Client: The target is a plasmid stabilization system protein from bacteria, and the binder is a nanobody. What are the two sequences?

Consultant: Both are numbered sequentially along the chain shown, so the nanobody positions do not follow an antibody numbering scheme.
Target: MNIKLITTIEYNQTFSRAYKKLSLKEKILAEKREKIFRQNAFDPKLKTHKLKGKLKDYWLFSITYSHRILFKFTIKGKVLFYDIGDHDIYQ
Starting nanobody: QVQLQESGGGLVQAGGSLRLSCAASGRTDSLAVMAWFRQTPGKEREFVAAINLVVGNPLYADSVKGRLTISRGNAKNTVSLQMNVLKPDDTAVYYCAASLDYEVKEFDYWGQGTQVTVSS

Predicted complex (target, then binder):
Amino acid sequence: MNIKLITTIEYNQTFSRAYKKLSLKEKILAEKREKIFRQNAFDPKLKTHKLKGKLKDYWLFSITYSHRILFKFTIKGKVLFYDIGDHDIYQ
Amino acid sequence: QVQLQESGGGLVQAGGSLRLSCAASGRTDSLAVMAWFRQTPGKEREFVAAINLVVGNPLYADSVKGRLTISRGNAKNTVSLQMNVLKPDDTAVYYCAASLDYEVKEFDYWGQGTQVTVSS
């Protein structure tokens, strides 16, 4: 079993702007996946994984087949959401 | 240096309810998660539920969703497992577990367990 606890999620401006551009359907899916993330950031449904290379300290989890949330873990279970969008931009 | 004490186990008829409690003592200031596991003879311990002690968010095994509820208790560093609509398959020794870490693969602190027996 692999549990990763979350205490606080903060959202940067890039994430907030990208979120506003999502369709209603995509927003509903994003909210559903964020609830799962708040229970366990390593829930297998999310396919949470760490990025390599120049984005080494960044992580992704899936909200749809095509859309992901880019984030970092900071301290004591805190998380900062940087962006939400099509996974092709974060290879 | 964390000690865990379970209570509330016993014998109950199928369809009945029980409430288990676990109290943590010792160096508990930085506890991050407490959890319940259960075990029947000859099988590995099975995850039942966990609770984030900082924010109170629960996590459940799929097998127990909707019937078992984990919550933080009234006393600090206490958790409860409310068990409703009990089935004979819920018969097991129930163990409390705890961790100081926000990322947990294996729990380091365990109670001695409390027996729950569900008769038909």

Client: Where does the nanobody sit?

Consultant: It sits on the target's first seven residues, a loop from Met1 to Thr7, and on a neighboring patch with Arg38, Gln39, Asn40, Phe42, Asp43 and Lys45. Lys76 and Gly77 lie at the edge. The binder's CDR3 runs along the Met1–Thr7 loop, with backbone H-bonds from Tyr102 to Leu5 and from Val104 to Ile3. CDR2 covers Thr7 and reaches the Arg38–Asn40 patch. All structures and all effects on binding here come from a structure prediction model and the scoring of its interfaces; nothing is measured.

Client: Start with CDR3. Tyr102 packs on the target's Leu5, Thr7, Lys76 and Gly77. What does Tyr102→Asp do?

Consultant: It is strongly disfavored by the calculation, so the starting design remains the baseline. The model no longer places residue 102 reliably against the target, and the tyrosine's contacts go with it. A likely reason is that a short, charged side chain cannot replace a broad aromatic one over Leu5.

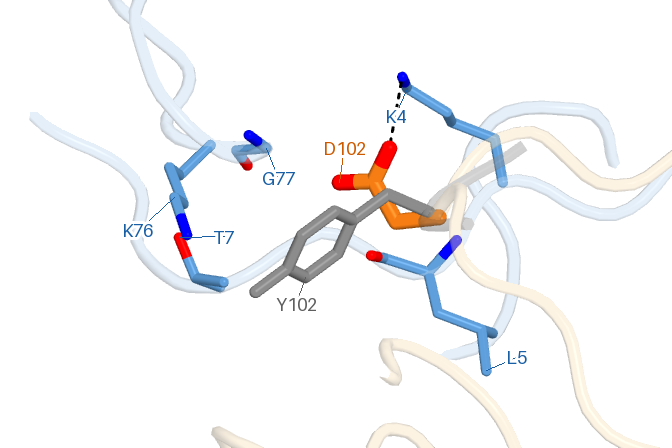
Tyr102→Asp in close-up, with the old side chain in gray, the new one in orange and the target's Lys4, Leu5, Thr7, Lys76 and Gly77 in blue. Here and below, any dashes link polar atoms that lie close in one sampled model; only those that persist from model to model count as bonds in the text.

Client: Next door, the binder's Asp101 only grazes the target's Leu5. What about Asp101→Ile?

Consultant: The modelled interface deteriorates greatly, and the edit is dropped. Ile101 makes no lasting contact with the target, while the binder's Phe47 gains packing on Ile3. So little contact changes at position 101 itself that the contacts do not explain the size of the drop.

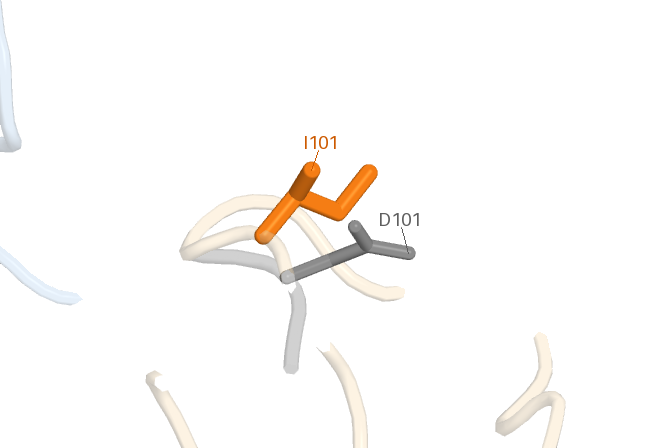
Asp101→Ile in close-up, with no target residue close enough to be drawn.

Client: In CDR2, the side chain of Asn57 H-bonds to the backbone of the target's Arg38. Does Asn57→Asp keep that?

Consultant: No, and the mutant is predicted to diminish binding severely, so Asn57 stays. Asp57 has no dependable placement in the model, and the H-bond to Arg38 is gone. Asp is almost the same size as Asn, so the added negative charge is the probable culprit, even with a positive arginine nearby.

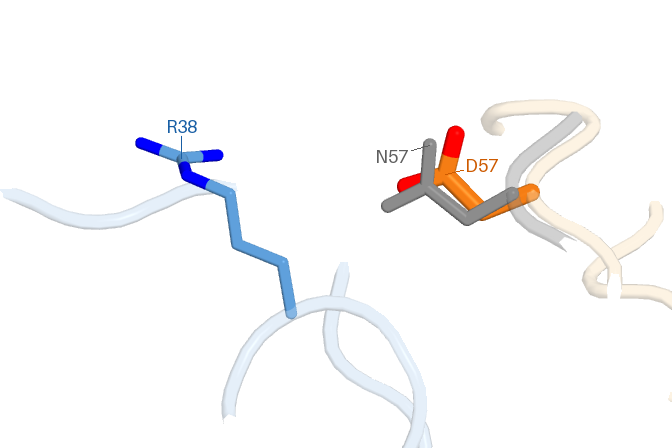
Asn57→Asp in close-up, with the target's Arg38.

Client: Two positions along CDR2, Leu59 packs on the target's Ile3 and Asn40. How does Leu59→Tyr fare?

Consultant: Computed binding goes up, and this mutant becomes the baseline. Tyr59 gives up Ile3 but packs on Gln39, Asn40 and Asp43, while the binder's Phe47 now packs on Ile3. The larger aromatic ring, with its polar hydroxyl, seems better suited than leucine to this mostly polar patch.

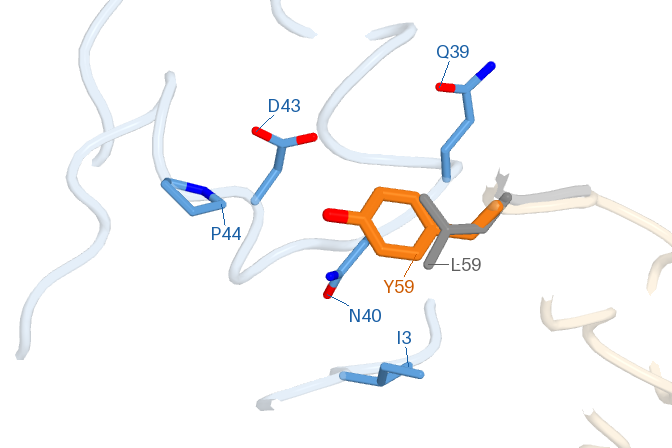
Leu59→Tyr in close-up, with the target's Ile3, Gln39, Asn40, Asp43 and Pro44.

Client: With Tyr59 in place, go back to CDR3. Val104 pairs with the target's Ile3, backbone to backbone. What if it becomes Val104→Gly?

Consultant: The edit is expected to hurt badly, and Val104 is kept. The model loses its secure placement of residue 104, including the backbone H-bond to Ile3. Glycine has no side chain and is more flexible, which may make that pairing harder to hold.

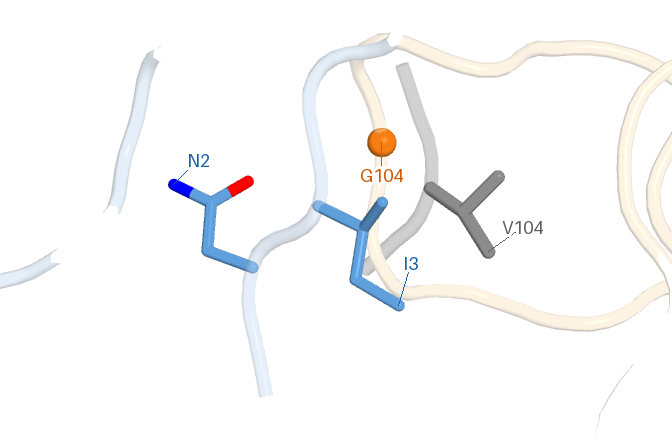
Val104→Gly in close-up, laid onto the earlier design's pose, with the target's Asn2 and Ile3.

Client: Val54 in CDR2 packs on the target's Thr7. Threonine has nearly the same shape, so what does Val54→Thr do?

Consultant: This mutant is heavily disfavored by the calculation, and the baseline does not change. Thr54 still packs on Thr7. Elsewhere, the binder's Tyr59 gains contact with Ile3 while its Phe107 loses it. The edit swaps a greasy methyl for a hydroxyl, so the added polarity may be what costs, though the contacts alone do not account for so large a drop.

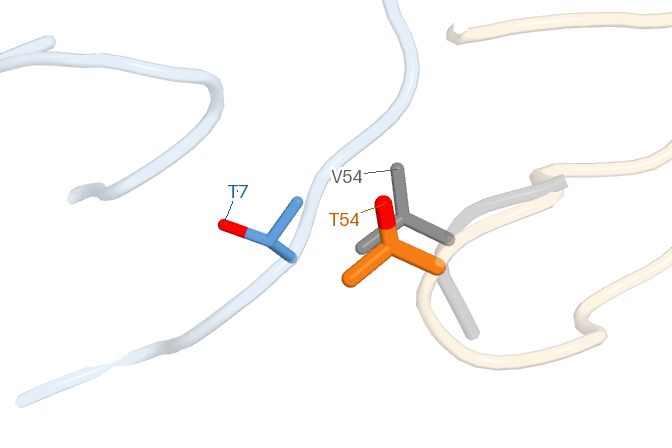
Val54→Thr in close-up, with the target's Thr7.

Client: Glycine at 104 takes side chain away. What about adding some, with Val104→Ile?

Consultant: Predicted binding falls steeply here too, so valine remains. Ile104 keeps the backbone H-bond to Ile3, and Tyr59 even gains packing on that residue. The binder's Lys65 does come close to the target's Lys45, and two like charges repel. Still, the contacts do not clearly explain the outcome; the extra bulk may simply fit poorly.

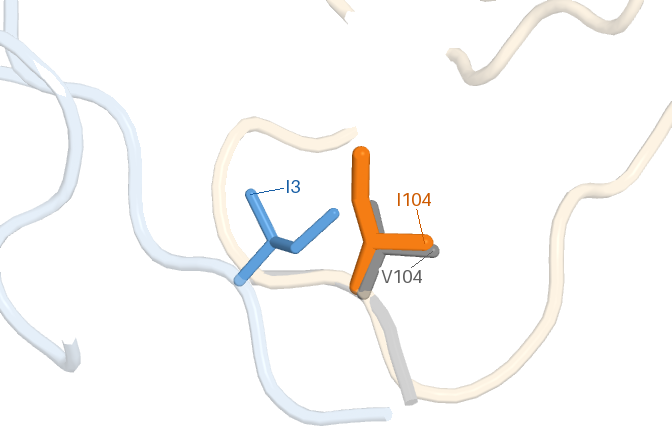
Val104→Ile in close-up, with the target's Ile3.

Client: Return to Tyr102 with a gentler edit, Tyr102→Phe, which removes only the hydroxyl. Does the aromatic ring suffice?

Consultant: Not according to the model: the interface deteriorates markedly, and Tyr102 stays. Phe102 retains the backbone H-bond to Leu5 and the packing on Leu5, Thr7 and Lys76, but loses Gly77. Since the hydroxyl is the only thing removed, its polarity appears to matter at this edge of the site.

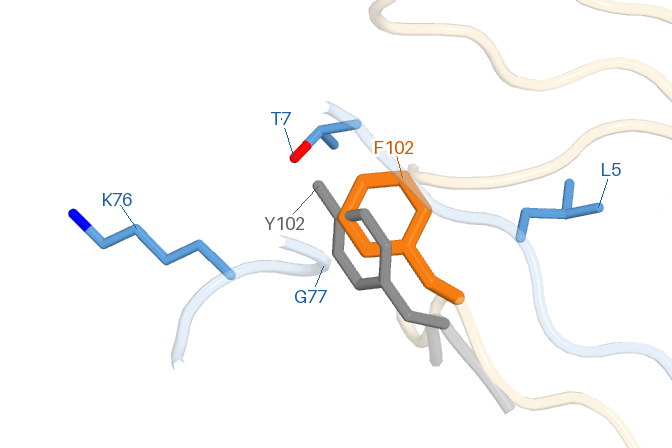
Tyr102→Phe in close-up, with the target's Leu5, Thr7, Lys76 and Gly77.

Client: Tyr59 now covers the target's Gln39, Asn40 and Asp43. Can a small polar residue do the job, as in Tyr59→Ser?

Consultant: It is predicted to diminish binding sharply, and the baseline keeps Tyr59. Ser59 has no trustworthy position against the target, and all three packing contacts vanish. Serine has a hydroxyl as well, so the missing piece is presumably the ring and its reach.

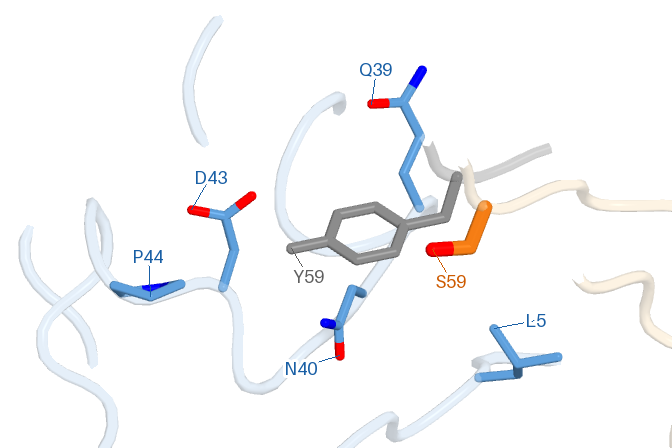
Tyr59→Ser in close-up, with the target's Leu5, Gln39, Asn40, Asp43 and Pro44.

Client: Asn57 still H-bonds to the backbone of the target's Arg38. What happens if that is traded for a greasy side chain, Asn57→Ile?

Consultant: The edit is favored by the calculation and carried forward, so the baseline now holds Ile57 and Tyr59. Ile57 gives up the H-bond but packs on both Arg38 and Gln39. The inference is that a branched hydrophobic side chain gains more by covering the long side chains of this patch than asparagine does through one H-bond.

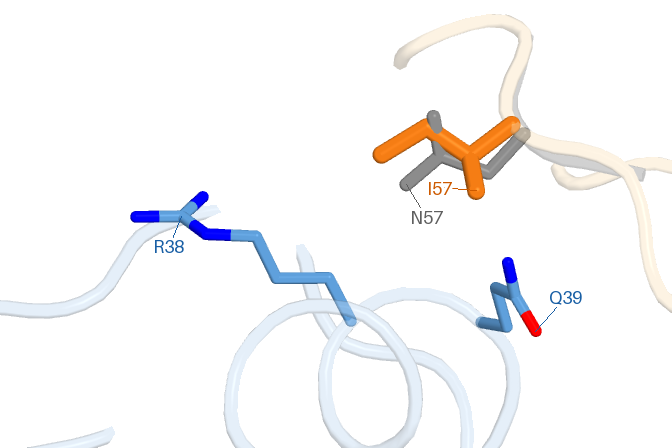
Asn57→Ile in close-up, with the target's Arg38 and Gln39.

Client: Tyr102 again, this time with a larger aromatic residue, Tyr102→Trp?

Consultant: Computed binding goes down, so the tyrosine is retained. Trp102 preserves the backbone H-bond to Leu5 and every packing contact, and adds one on Ile6. More contact does not mean a better predicted interface here; tryptophan is bulkier and lacks the tyrosine's hydroxyl, and either could be the reason.

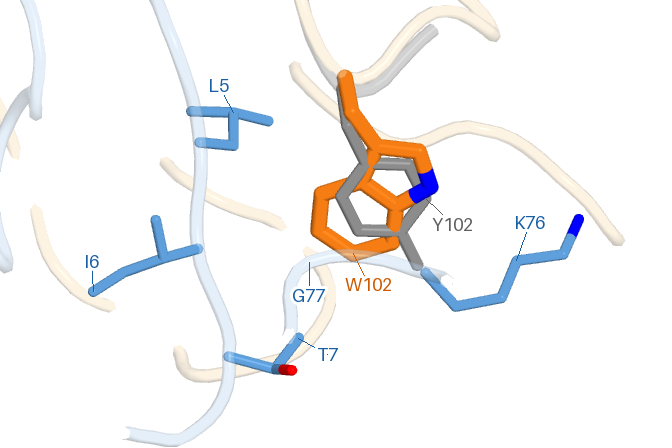
Tyr102→Trp in close-up, with the target's Leu5, Ile6, Thr7, Lys76 and Gly77.

Client: Now that position 57 is isoleucine, how does aspartate do there, as Ile57→Asp?

Consultant: The mutant is expected to hurt, and Ile57 stays. Asp57 only skims Arg38 and no longer reaches Gln39. Aspartate is shorter and charged, so it probably cannot replace the hydrophobic cover, and its opposite charge to Arg38 does not make up for that.

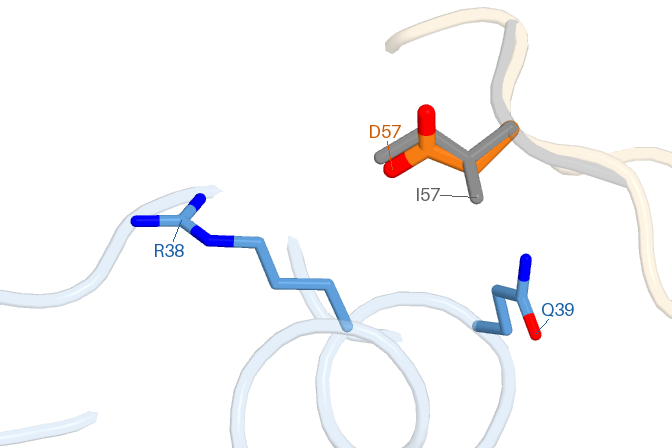
Ile57→Asp in close-up, with the target's Arg38 and Gln39.

Client: In the current baseline, Tyr59 also H-bonds to the target's Asn40 and Asp43. Asp43 is negative, so is Tyr59→Arg a reasonable swap?

Consultant: The calculation disfavors it strongly, and Tyr59 remains. The model cannot settle Arg59 in the site, and the tyrosine's packing and H-bonds are lost. A positive charge near Asp43 sounds attractive, but it evidently does not stand in for the aromatic ring in this prediction.

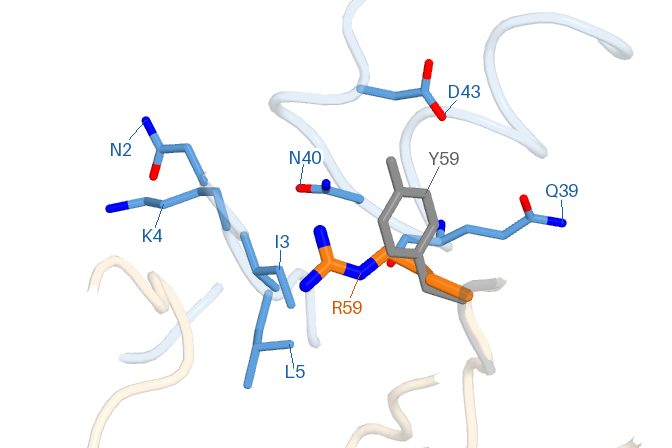
Tyr59→Arg in close-up, laid onto the earlier design's pose, with the target's Asn2, Ile3, Lys4, Leu5, Gln39, Asn40 and Asp43.

Client: And a compact hydrophobic residue, Tyr59→Val?

Consultant: The modelled interface gets worse, so the edit is not kept. Val59 brushes against Gln39 and Asn40 and makes neither H-bond. Elsewhere, the binder's Asp62 loses its salt bridge with the target's Lys45, while Phe107 picks up Met1. Valine is likely too small, and has no polar group to offer Asn40 or Asp43.

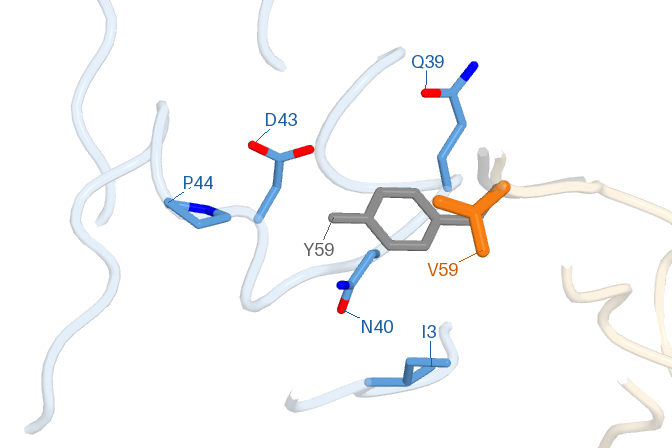
Tyr59→Val in close-up, with the target's Ile3, Gln39, Asn40, Asp43 and Pro44.

Client: Leu100, early in CDR3, has no lasting contact with the target. What does Leu100→Gly change?

Consultant: It is predicted to boost binding, and the baseline now carries Gly100 along with Ile57 and Tyr59. Gly100 does not touch the target either, so the contacts do not explain the gain. One possibility is that glycine, being small and flexible, lets the loop settle more easily.

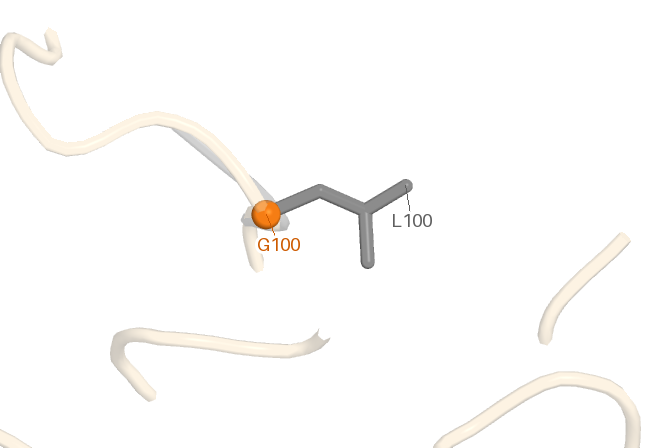
Leu100→Gly in close-up, with no target residue close enough to be drawn.

Client: One more at position 102: a long, positive side chain, Tyr102→Arg?

Consultant: Predicted binding drops, and Tyr102 is kept. Arg102 holds the backbone H-bond to Leu5 and packs on Leu5, Lys76 and Gly77, but loses Thr7. It also brings a positive charge up to the target's Lys76, which is a plausible cost on top of the missing ring.

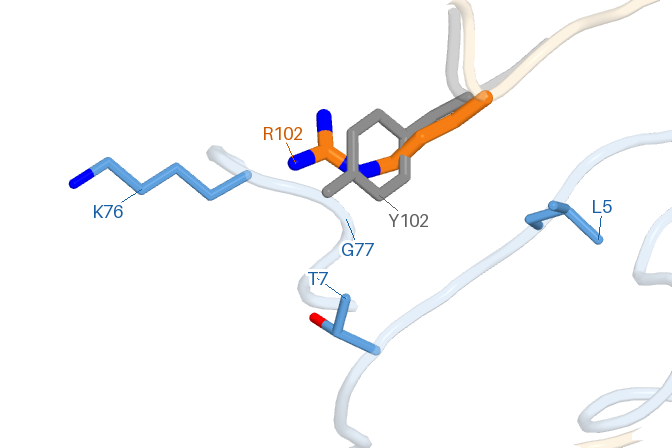
Tyr102→Arg in close-up, with the target's Leu5, Thr7, Lys76 and Gly77.

Client: Between Ile57 and Tyr59 lies Pro58, which just brushes the target's Gln39. What about Pro58→Leu?

Consultant: Binding is computed to be much weaker, and the proline stays. Leu58 has no reliable placement in the model. Pro58 contributes little direct contact, so its value may lie in its rigidity, which could help hold its two neighbors in position.

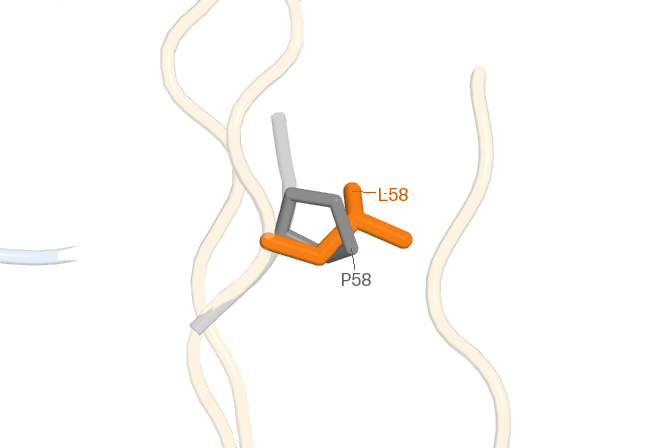
Pro58→Leu in close-up, laid onto the earlier design's pose, with no target residue close enough to be drawn.

Client: Lys105 in CDR3 packs on the target's Asn2. Does Lys105→Arg matter?

Consultant: Hardly: the calculation puts it level with the baseline, which is left as it is. Arg105 packs on Asn2 just as the lysine does. Both side chains are long and positively charged, which fits the unchanged result.

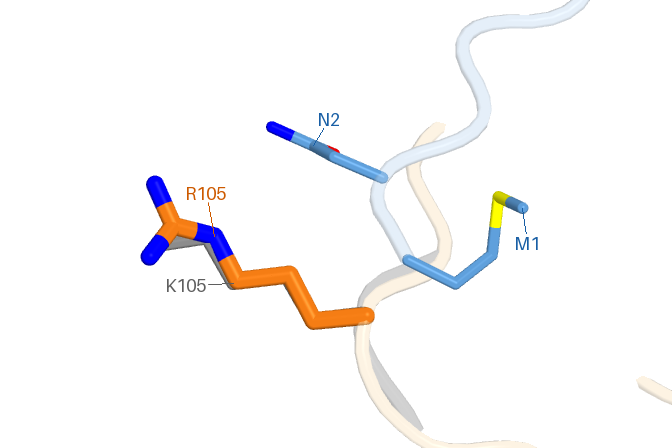
Lys105→Arg in close-up, with the target's Met1 and Asn2.

Client: Glu103 packs on the target's Lys4 and Phe42 and forms a salt bridge with Lys4. What if that charge goes, with Glu103→Tyr?

Consultant: The effect on predicted binding is close to nil, and the baseline keeps Glu103. Tyr103 still packs on Lys4 and Phe42 and adds packing and an H-bond to Asn2, but the salt bridge is gone and the binder's Lys105 loses Asn2. The new contacts seem to offset the lost ones.

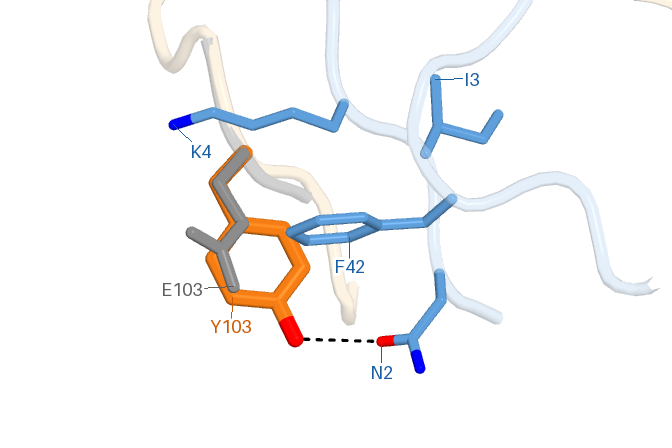
Glu103→Tyr in close-up, with the target's Asn2, Ile3, Lys4 and Phe42.

Client: So which design comes out best?

Consultant: The baseline with Leu59→Tyr, Asn57→Ile and Leu100→Gly. It is predicted to be far better than the starting design, with a confidently modelled interface.
Final nanobody: QVQLQESGGGLVQAGGSLRLSCAASGRTDSLAVMAWFRQTPGKEREFVAAINLVVGIPYYADSVKGRLTISRGNAKNTVSLQMNVLKPDDTAVYYCAASGDYEVKEFDYWGQGTQVTVSS

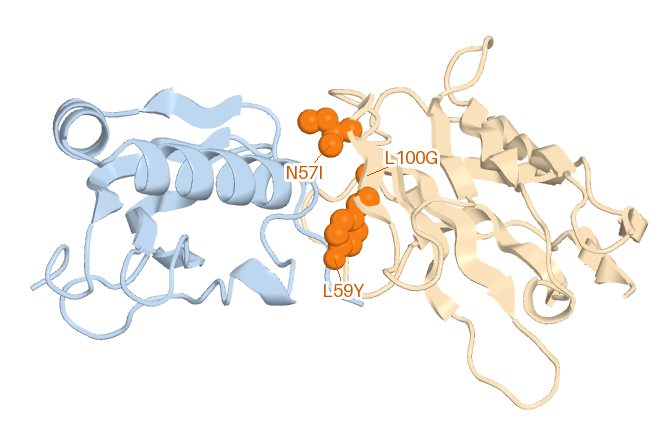
The whole final complex, with the target in pale blue, the binder in pale orange and the side chains that differ from the start as orange spheres.

Client: What does this target want from a binder?

Consultant: The predictions favor a CDR3 that pairs with the Met1–Thr7 loop and a CDR2 that covers the Arg38–Asp43 patch.

At 102, they favor tyrosine: Asp, Phe, Trp and Arg all score worse, so neither a ring alone nor extra size is enough. At 104, valine is preferred to both glycine and isoleucine, which suggests a narrow fit beside Ile3.

At 59, an aromatic residue with a hydroxyl does best over Gln39, Asn40 and Asp43; Leu, Ser, Arg and Val all fall short. At 57, a hydrophobic side chain over Arg38 and Gln39 is favored over asparagine, and aspartate is the one to avoid. Val54 is best left hydrophobic against Thr7.

Positions 103 and 105 look tolerant, though each rests on a single edit: Glu or Tyr at 103, Lys or Arg at 105.

Positions with little or no direct contact still count. The model favors keeping Asp101 and Pro58 and having glycine at 100, but the contacts do not say why, so those three lessons are the least certain to carry over to another binder.